The target was Na+/H+ antiporter subunit E from Nitriliruptor, or possibly one domain of it: MPRLLTKPLRILYAVGYFLVELVLANLRLATDIAVPGRLPATKGIIRVTTAARTPAEVWVVANAISMTPGTLTLETDAEHHHLYVHTLYAQDRAAFTKQIHALESALLGAMR

The starting design was a 73-residue minibinder: SEGAKAFRKAFVSRFLDYLKDEIDVLKKHPGNPEFHEMAVLQIAAYLEVAAALAKGDFDDEVAELRRQIAELQ

Backbone model:
């Protein structure tokens, strides 16, 4: 399928995906605060391998992650394509990494 | 009501604890300056939401967290 013809759809998908994720993340944080003892016991910094390559791609992905409550992009390593992300949800690194990669894929799909 | 007020206070107390932990993360791991600035802005914005929800009940803690945020900037 020609990439130019699908670009508007990919942009729409990326915007929609990010907005839904943002709403869900805020609801999760509010729920975790509202219920005593619900906040995860394991917070941490996770190293995530990124598919972002250009400075613009890294900037978009890193900031989108940080706009999600409960997660903060602290550092990037462009040489090795790593993002260092602090998260409330480090207890399940595989699930967190999968979530970040899905967001990244949507964003890069719109940019490329 | 008394139940709603008690819930609000408990929520705000835990929300402020969350924000304090996030501030402590940035003190320990400042990271890249550009991402640090965005993170500090996010935390400052959430602190003002918490302060609004507090309705005056946590003035000393809110003031302390504002000072700590200013130190990160």

The site on the target combined a largely nonpolar helical surface (L29, A30, I33 and A34, with N26 nearby), a second helical stretch from W59 to M67, a loop through P69 and G70, and strand residues including L72 to T76 and H86. The binder's first helix laid F7, F11 and F15 against the nonpolar surface, while its R14 and Y18 hydrogen-bonded to the target backbone and its D21 formed a salt bridge with target K43. The following loop met the strands, and the second helix contributed F35 and Y46. All structures and binding outcomes here were computed with a model, and none was measured.

The first mutant, F11->L, was a poorer predicted binder than the starting design. In the binder's first helix, F11 had covered target A30, I33 and A34. Leucine reached only A34, and binder F7 lost its own contact there. Alanines leave a shallow surface, which a broad ring probably fills better than a shorter, branched side chain.

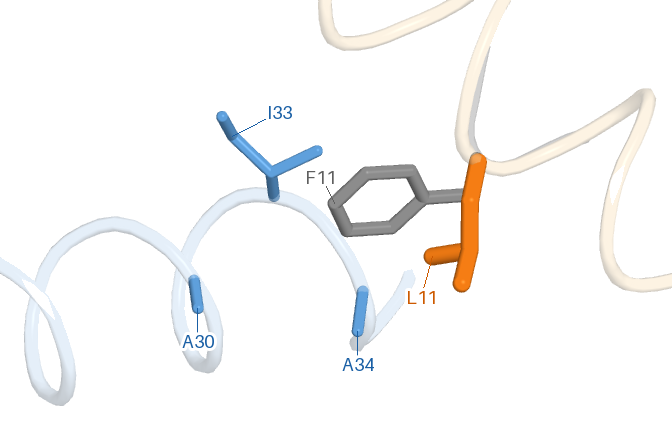
F11->L beside target A30, I33 and A34, with the old side chain in gray, the new one in orange and target residues in blue. These views use one predicted model apiece and draw its polar contacts as dashes; a bond that most other predictions lack is treated as absent in the text.

With Y46->W, in the second helix, predicted affinity was about the same. Tyrosine had hydrogen-bonded to target N26 and packed against P69, whereas tryptophan only grazed N26. New packing of binder Y18 on target I33 and binder E22 on target L72 may have offset the loss. The mutation was not kept.

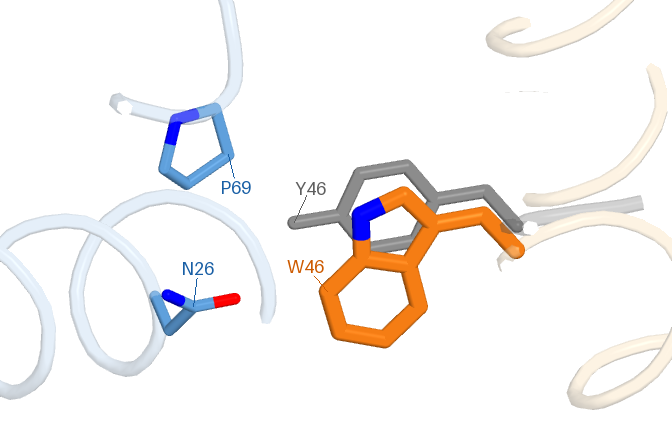
Y46->W with target N26 and P69.

H29->L also left the modelled likelihood of binding essentially unchanged. This loop position traded target I45 for L74, one nonpolar partner for another, and binder E34 gained a hydrogen bond to target W59. Histidine stayed.

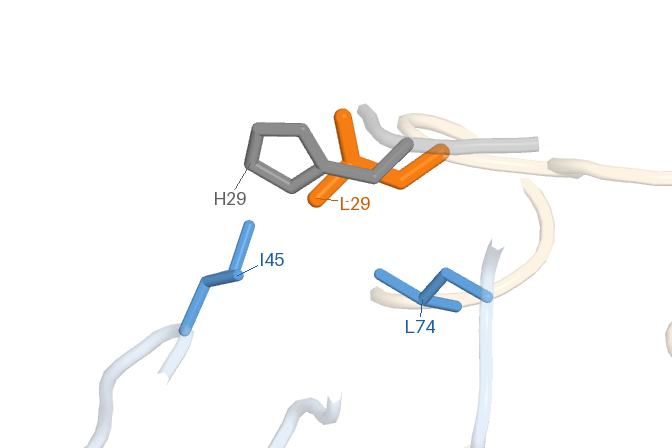
H29->L with target I45 and L74.

The double mutant L41->F/Y46->H, both in the second helix, was more likely to bind, by the model. Histidine preserved the hydrogen bond to target N26 and the packing on P69 with a smaller ring, while position 41 had no stable target contact before or after. Binder E34 now packed against target W59, and binder M38 against target M67. The helix may have seated more closely, though neither mutation can be credited alone. Both were carried into the working design.

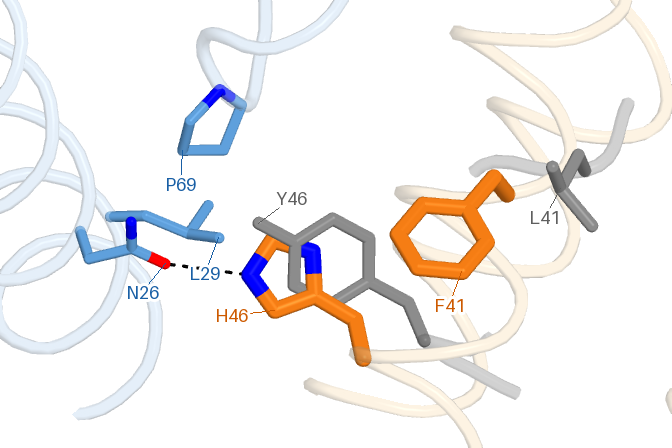
L41->F/Y46->H with target N26, L29 and P69.

Predicted affinity was far lower for F11->I than for the working design. Like leucine, isoleucine kept only target A34, giving up A30 and I33, and binder F7 again came off A34. Hydrophobicity alone apparently could not replace the ring's reach.

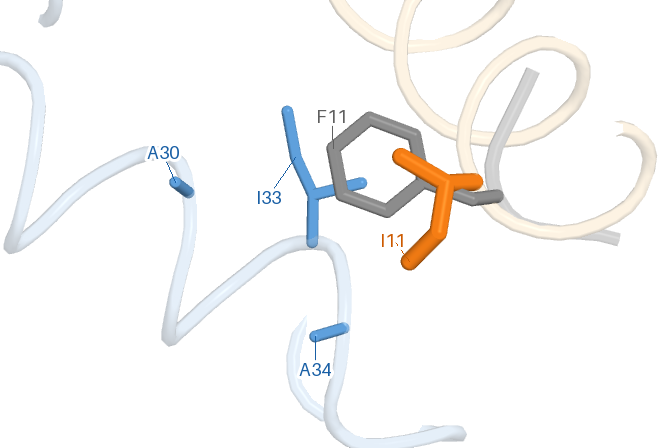
F11->I with target A30, I33 and A34.

F15->M, one helical turn along, made a much poorer predicted binder. Phenylalanine had rested on target I33, but methionine settled on L29 and the pose shifted. Binder F7 and F11 left target A34, and binder R14 lost its hydrogen bond to the I33 backbone, despite some new packing elsewhere. The rigid ring may hold the whole first helix in register.

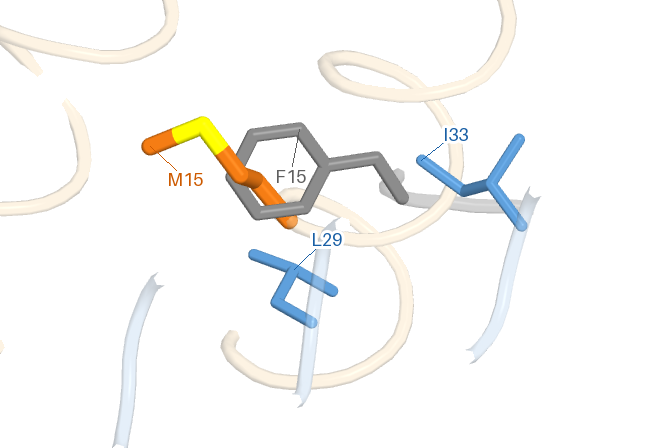
F15->M with target L29 and I33.

By the model, E34->Y/H46->L was much less likely to bind. Tyrosine packed against target W59, as the binder's glutamate had. Leucine, whose side chain cannot hydrogen-bond, held neither target N26 nor P69. That was the visible loss, but the tyrosine may have contributed, and tryptophan had earlier given up the same contacts at little net cost.

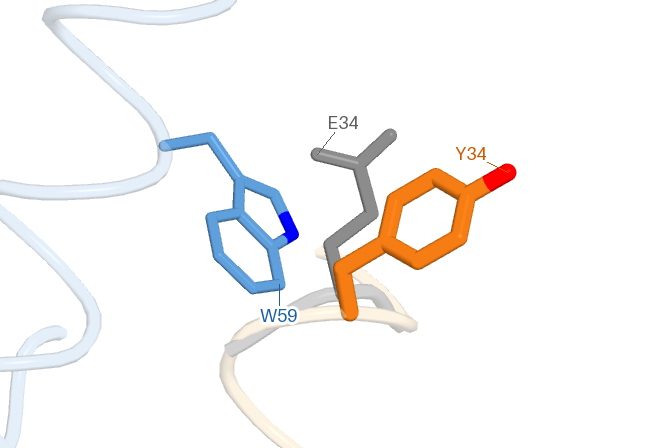
E34->Y with target W59.

For F7->Q/Y18->R, both in the first helix, predicted affinity fell steeply. Glutamine lost the contact with target A34. Y18 had packed among target L29, L39 and L88 and hydrogen-bonded to the G70 backbone; arginine instead lay on I33 and brought its positive charge near target K43. Binder H46 also lost its bond to target N26. Lost packing and charge repulsion are plausible causes, although the two mutations were not separated.

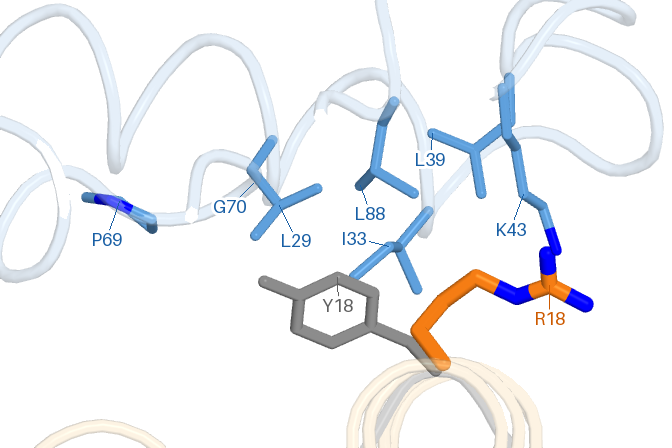
Y18->R with target L29, I33, L39, K43, P69, G70 and L88.

Y18->I on its own was a poorer predicted binder. Isoleucine retained target L29 and L88 but lost L39 and the hydrogen bond to G70. The pose shifted, moving binder F7 and F11 off target A34 toward A30 and L29, and breaking the bond from binder R14 to the target I33 backbone. Tyrosine seems to suit this spot because it offers both a nonpolar ring and a hydroxyl at its tip.

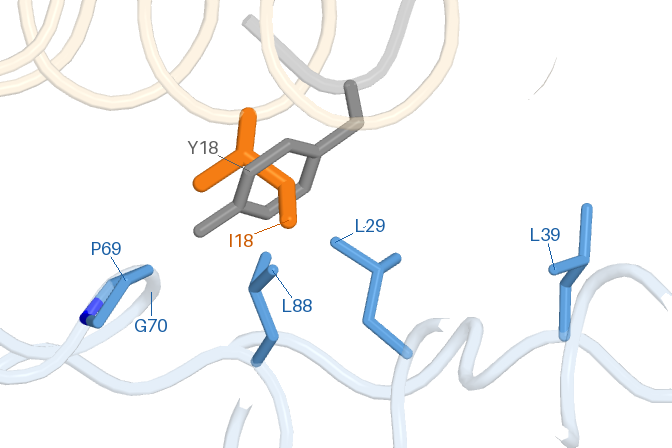
Y18->I with target L29, L39, P69, G70 and L88.

The model rated F15->H/F35->Q far less likely to bind. Histidine moved from target I33 to L29, with a pose shift and the same losses at binder F7, F11 and R14 that methionine had caused. In the second helix, glutamine gave up target W59 and A62, kept T73 and T76, and added E75 and a hydrogen bond to the T73 backbone. The resemblance to F15->M suggests that position 15 was at least partly responsible.

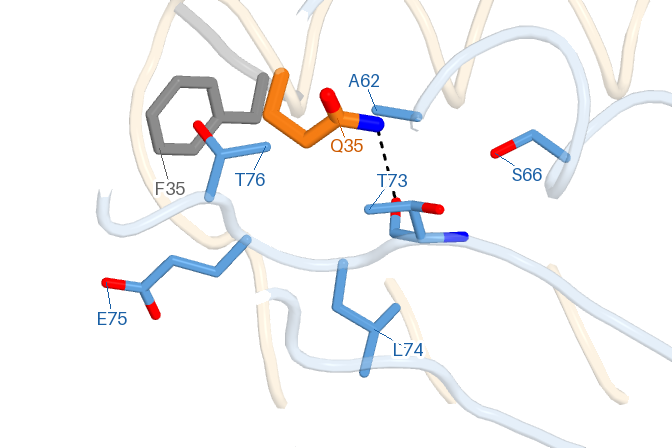
F35->Q with target A62, S66 and T73 to T76, the old binder laid onto the new pose.

F15->V gave much lower predicted affinity. The short valine made no lasting contact with the target, and the pose shifted, again pulling binder F7 and F11 off target A34 and breaking the R14 bond to the target I33 backbone. A flexible chain, a polar ring and a small branched group had now all produced this pattern, pointing to a need for a large nonpolar ring.

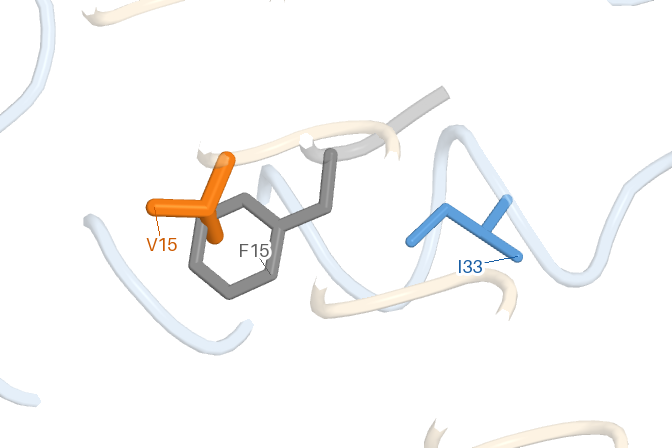
F15->V with target I33.

Y18->E/N32->T was a far poorer predicted binder. The model could not place it with confidence, so its new contacts are unknown. Glutamate would put a charge where tyrosine had lain among target leucines. Binder N32, in the loop, had bonded backbone to backbone with target L74, a geometry that a branched threonine might disturb. Either change could have mattered.

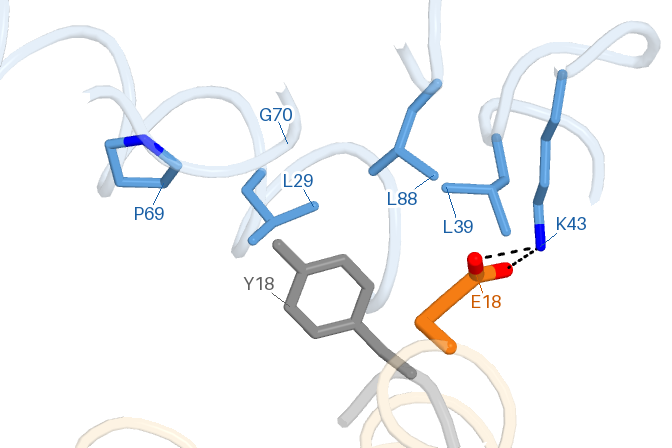
Y18->E with target L29, L39, K43, P69, G70 and L88.

With E22->Y/A39->M, the modelled likelihood of binding dropped sharply, and again no reliable pose emerged. Binder E22, in the first helix, had only brushed target L72 and H86, and binder A39, in the second, had brushed target S66 and L72. Light contact need not mean spare room, and one or both larger side chains may have crowded the target strand.

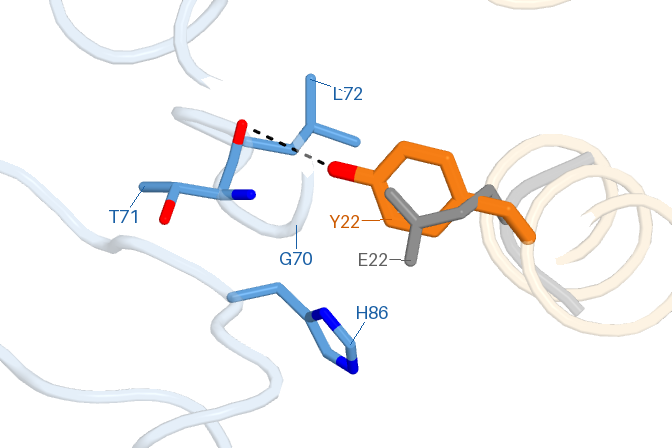
E22->Y with target G70, T71, L72 and H86.

G56->D raised predicted affinity. This binder loop position made no steady contact with the target as either residue, and binder E34 and F35 actually lost packing on target W59 and T73, respectively. The contacts therefore do not explain the gain; an effect on loop shape or overall charge is only a guess. D56 joined F41 and H46 in the working design.

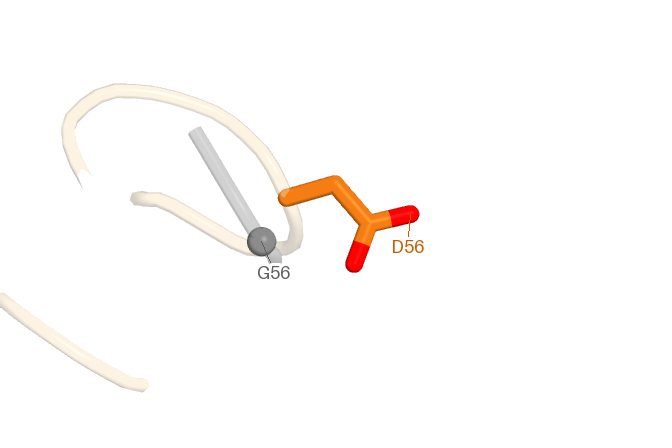
G56->D, with no target residue close enough to be drawn.

R14->I/A39->W was much less likely to bind, by the model, which found no dependable arrangement for the pair of proteins. Binder R14 had hydrogen-bonded to the backbone of target I33 and A34 and packed on P36, and an isoleucine side chain cannot donate such bonds. Tryptophan again put bulk at position 39, beside target S66 and L72. Their separate effects remain unknown.

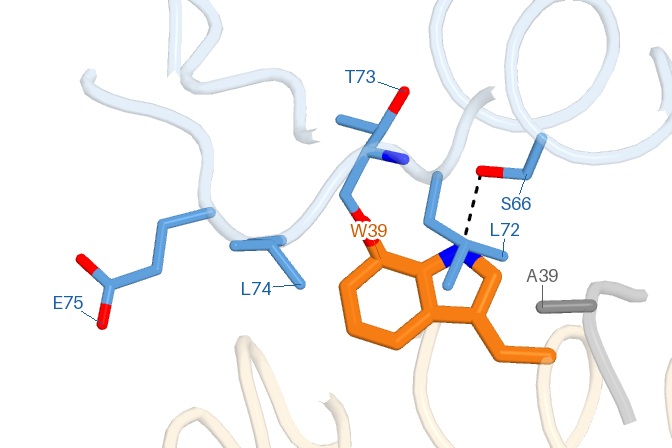
A39->W with target S66 and L72 to E75.

Predicted affinity was far lower with F7->W/F11->M. Binder F7 had by now only grazed target A34, and tryptophan both packed on it and hydrogen-bonded to its backbone. Methionine kept target I33 and A34 but lost A30. Every replacement of F11 had lost A30, which suggests that this contact matters, though a cost from the tryptophan cannot be excluded.

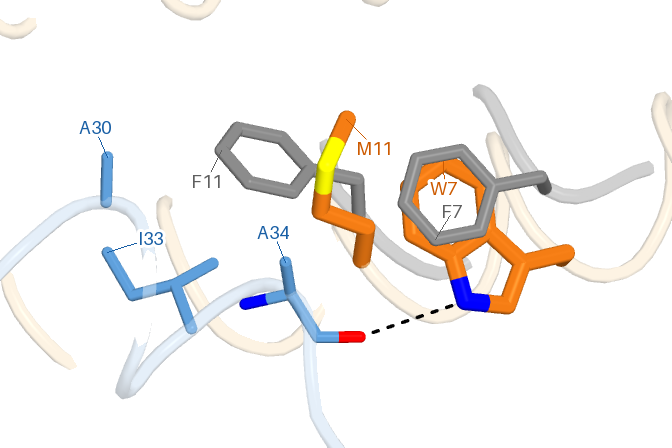
F7->W/F11->M with target A30, I33 and A34.

E34->Q/K55->D was neither a better nor a poorer predicted binder to any clear degree. Glutamine packed on target W59, where glutamate had only skimmed W59 and N63, and binder loop position 55 stayed out of steady contact. Neither mutation was kept.

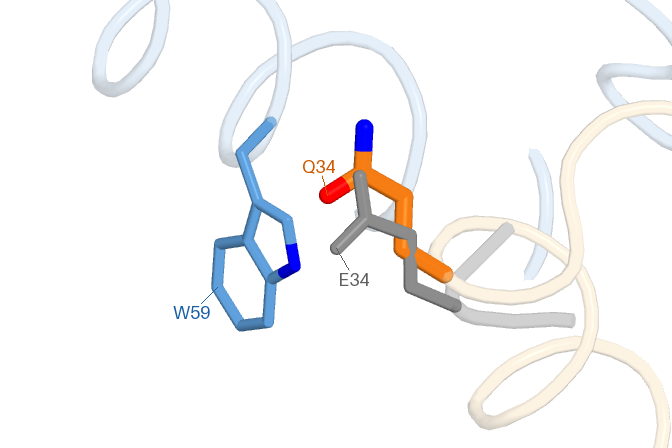
E34->Q with target W59.

The best design overall carried L41->F/Y46->H/G56->D. It was a far better predicted binder than the start, with a confidently modelled interface: SEGAKAFRKAFVSRFLDYLKDEIDVLKKHPGNPEFHEMAVFQIAAHLEVAAALAKDDFDDEVAELRRQIAELQ

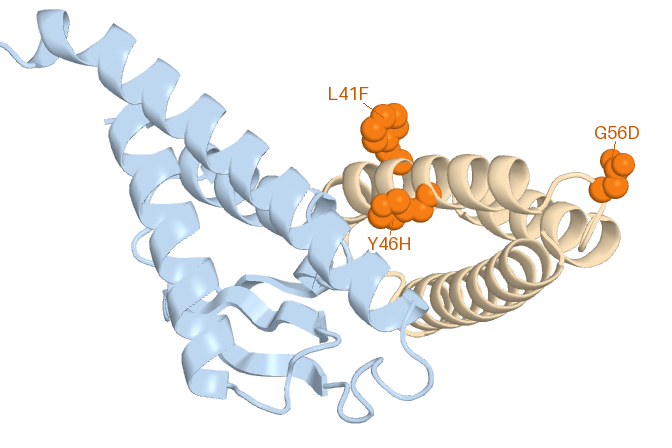
The final complex, with the target in pale blue, the binder in pale orange and the side chains that differ from the start as orange spheres.

The predictions favor an aromatic first helix: phenylalanine at binder 11 across target A30, I33 and A34, phenylalanine at 15 on I33, and tyrosine at 18 among L29, L39 and L88, bonded to G70. Binder R14 bonded to the target backbone and D21 paired with target K43, though neither was tested alone. Binder V25, L26 and H29 covered target L72, H86 and L74, with leucine tolerated at 29. In the second helix, F35 lay on target A62 and T76, M38 on N63 and M67, and Q42 bonded to the S66 backbone. At binder 46, the predictions favor a compact hydrogen-bonding ring such as histidine against target N26 and P69, here accompanied by F41 and, away from the interface, D56. They argue against aliphatic replacements at 11, 15 and 18 and, on the weaker evidence of double mutants, against charge at 18 and added bulk at 22 or 39.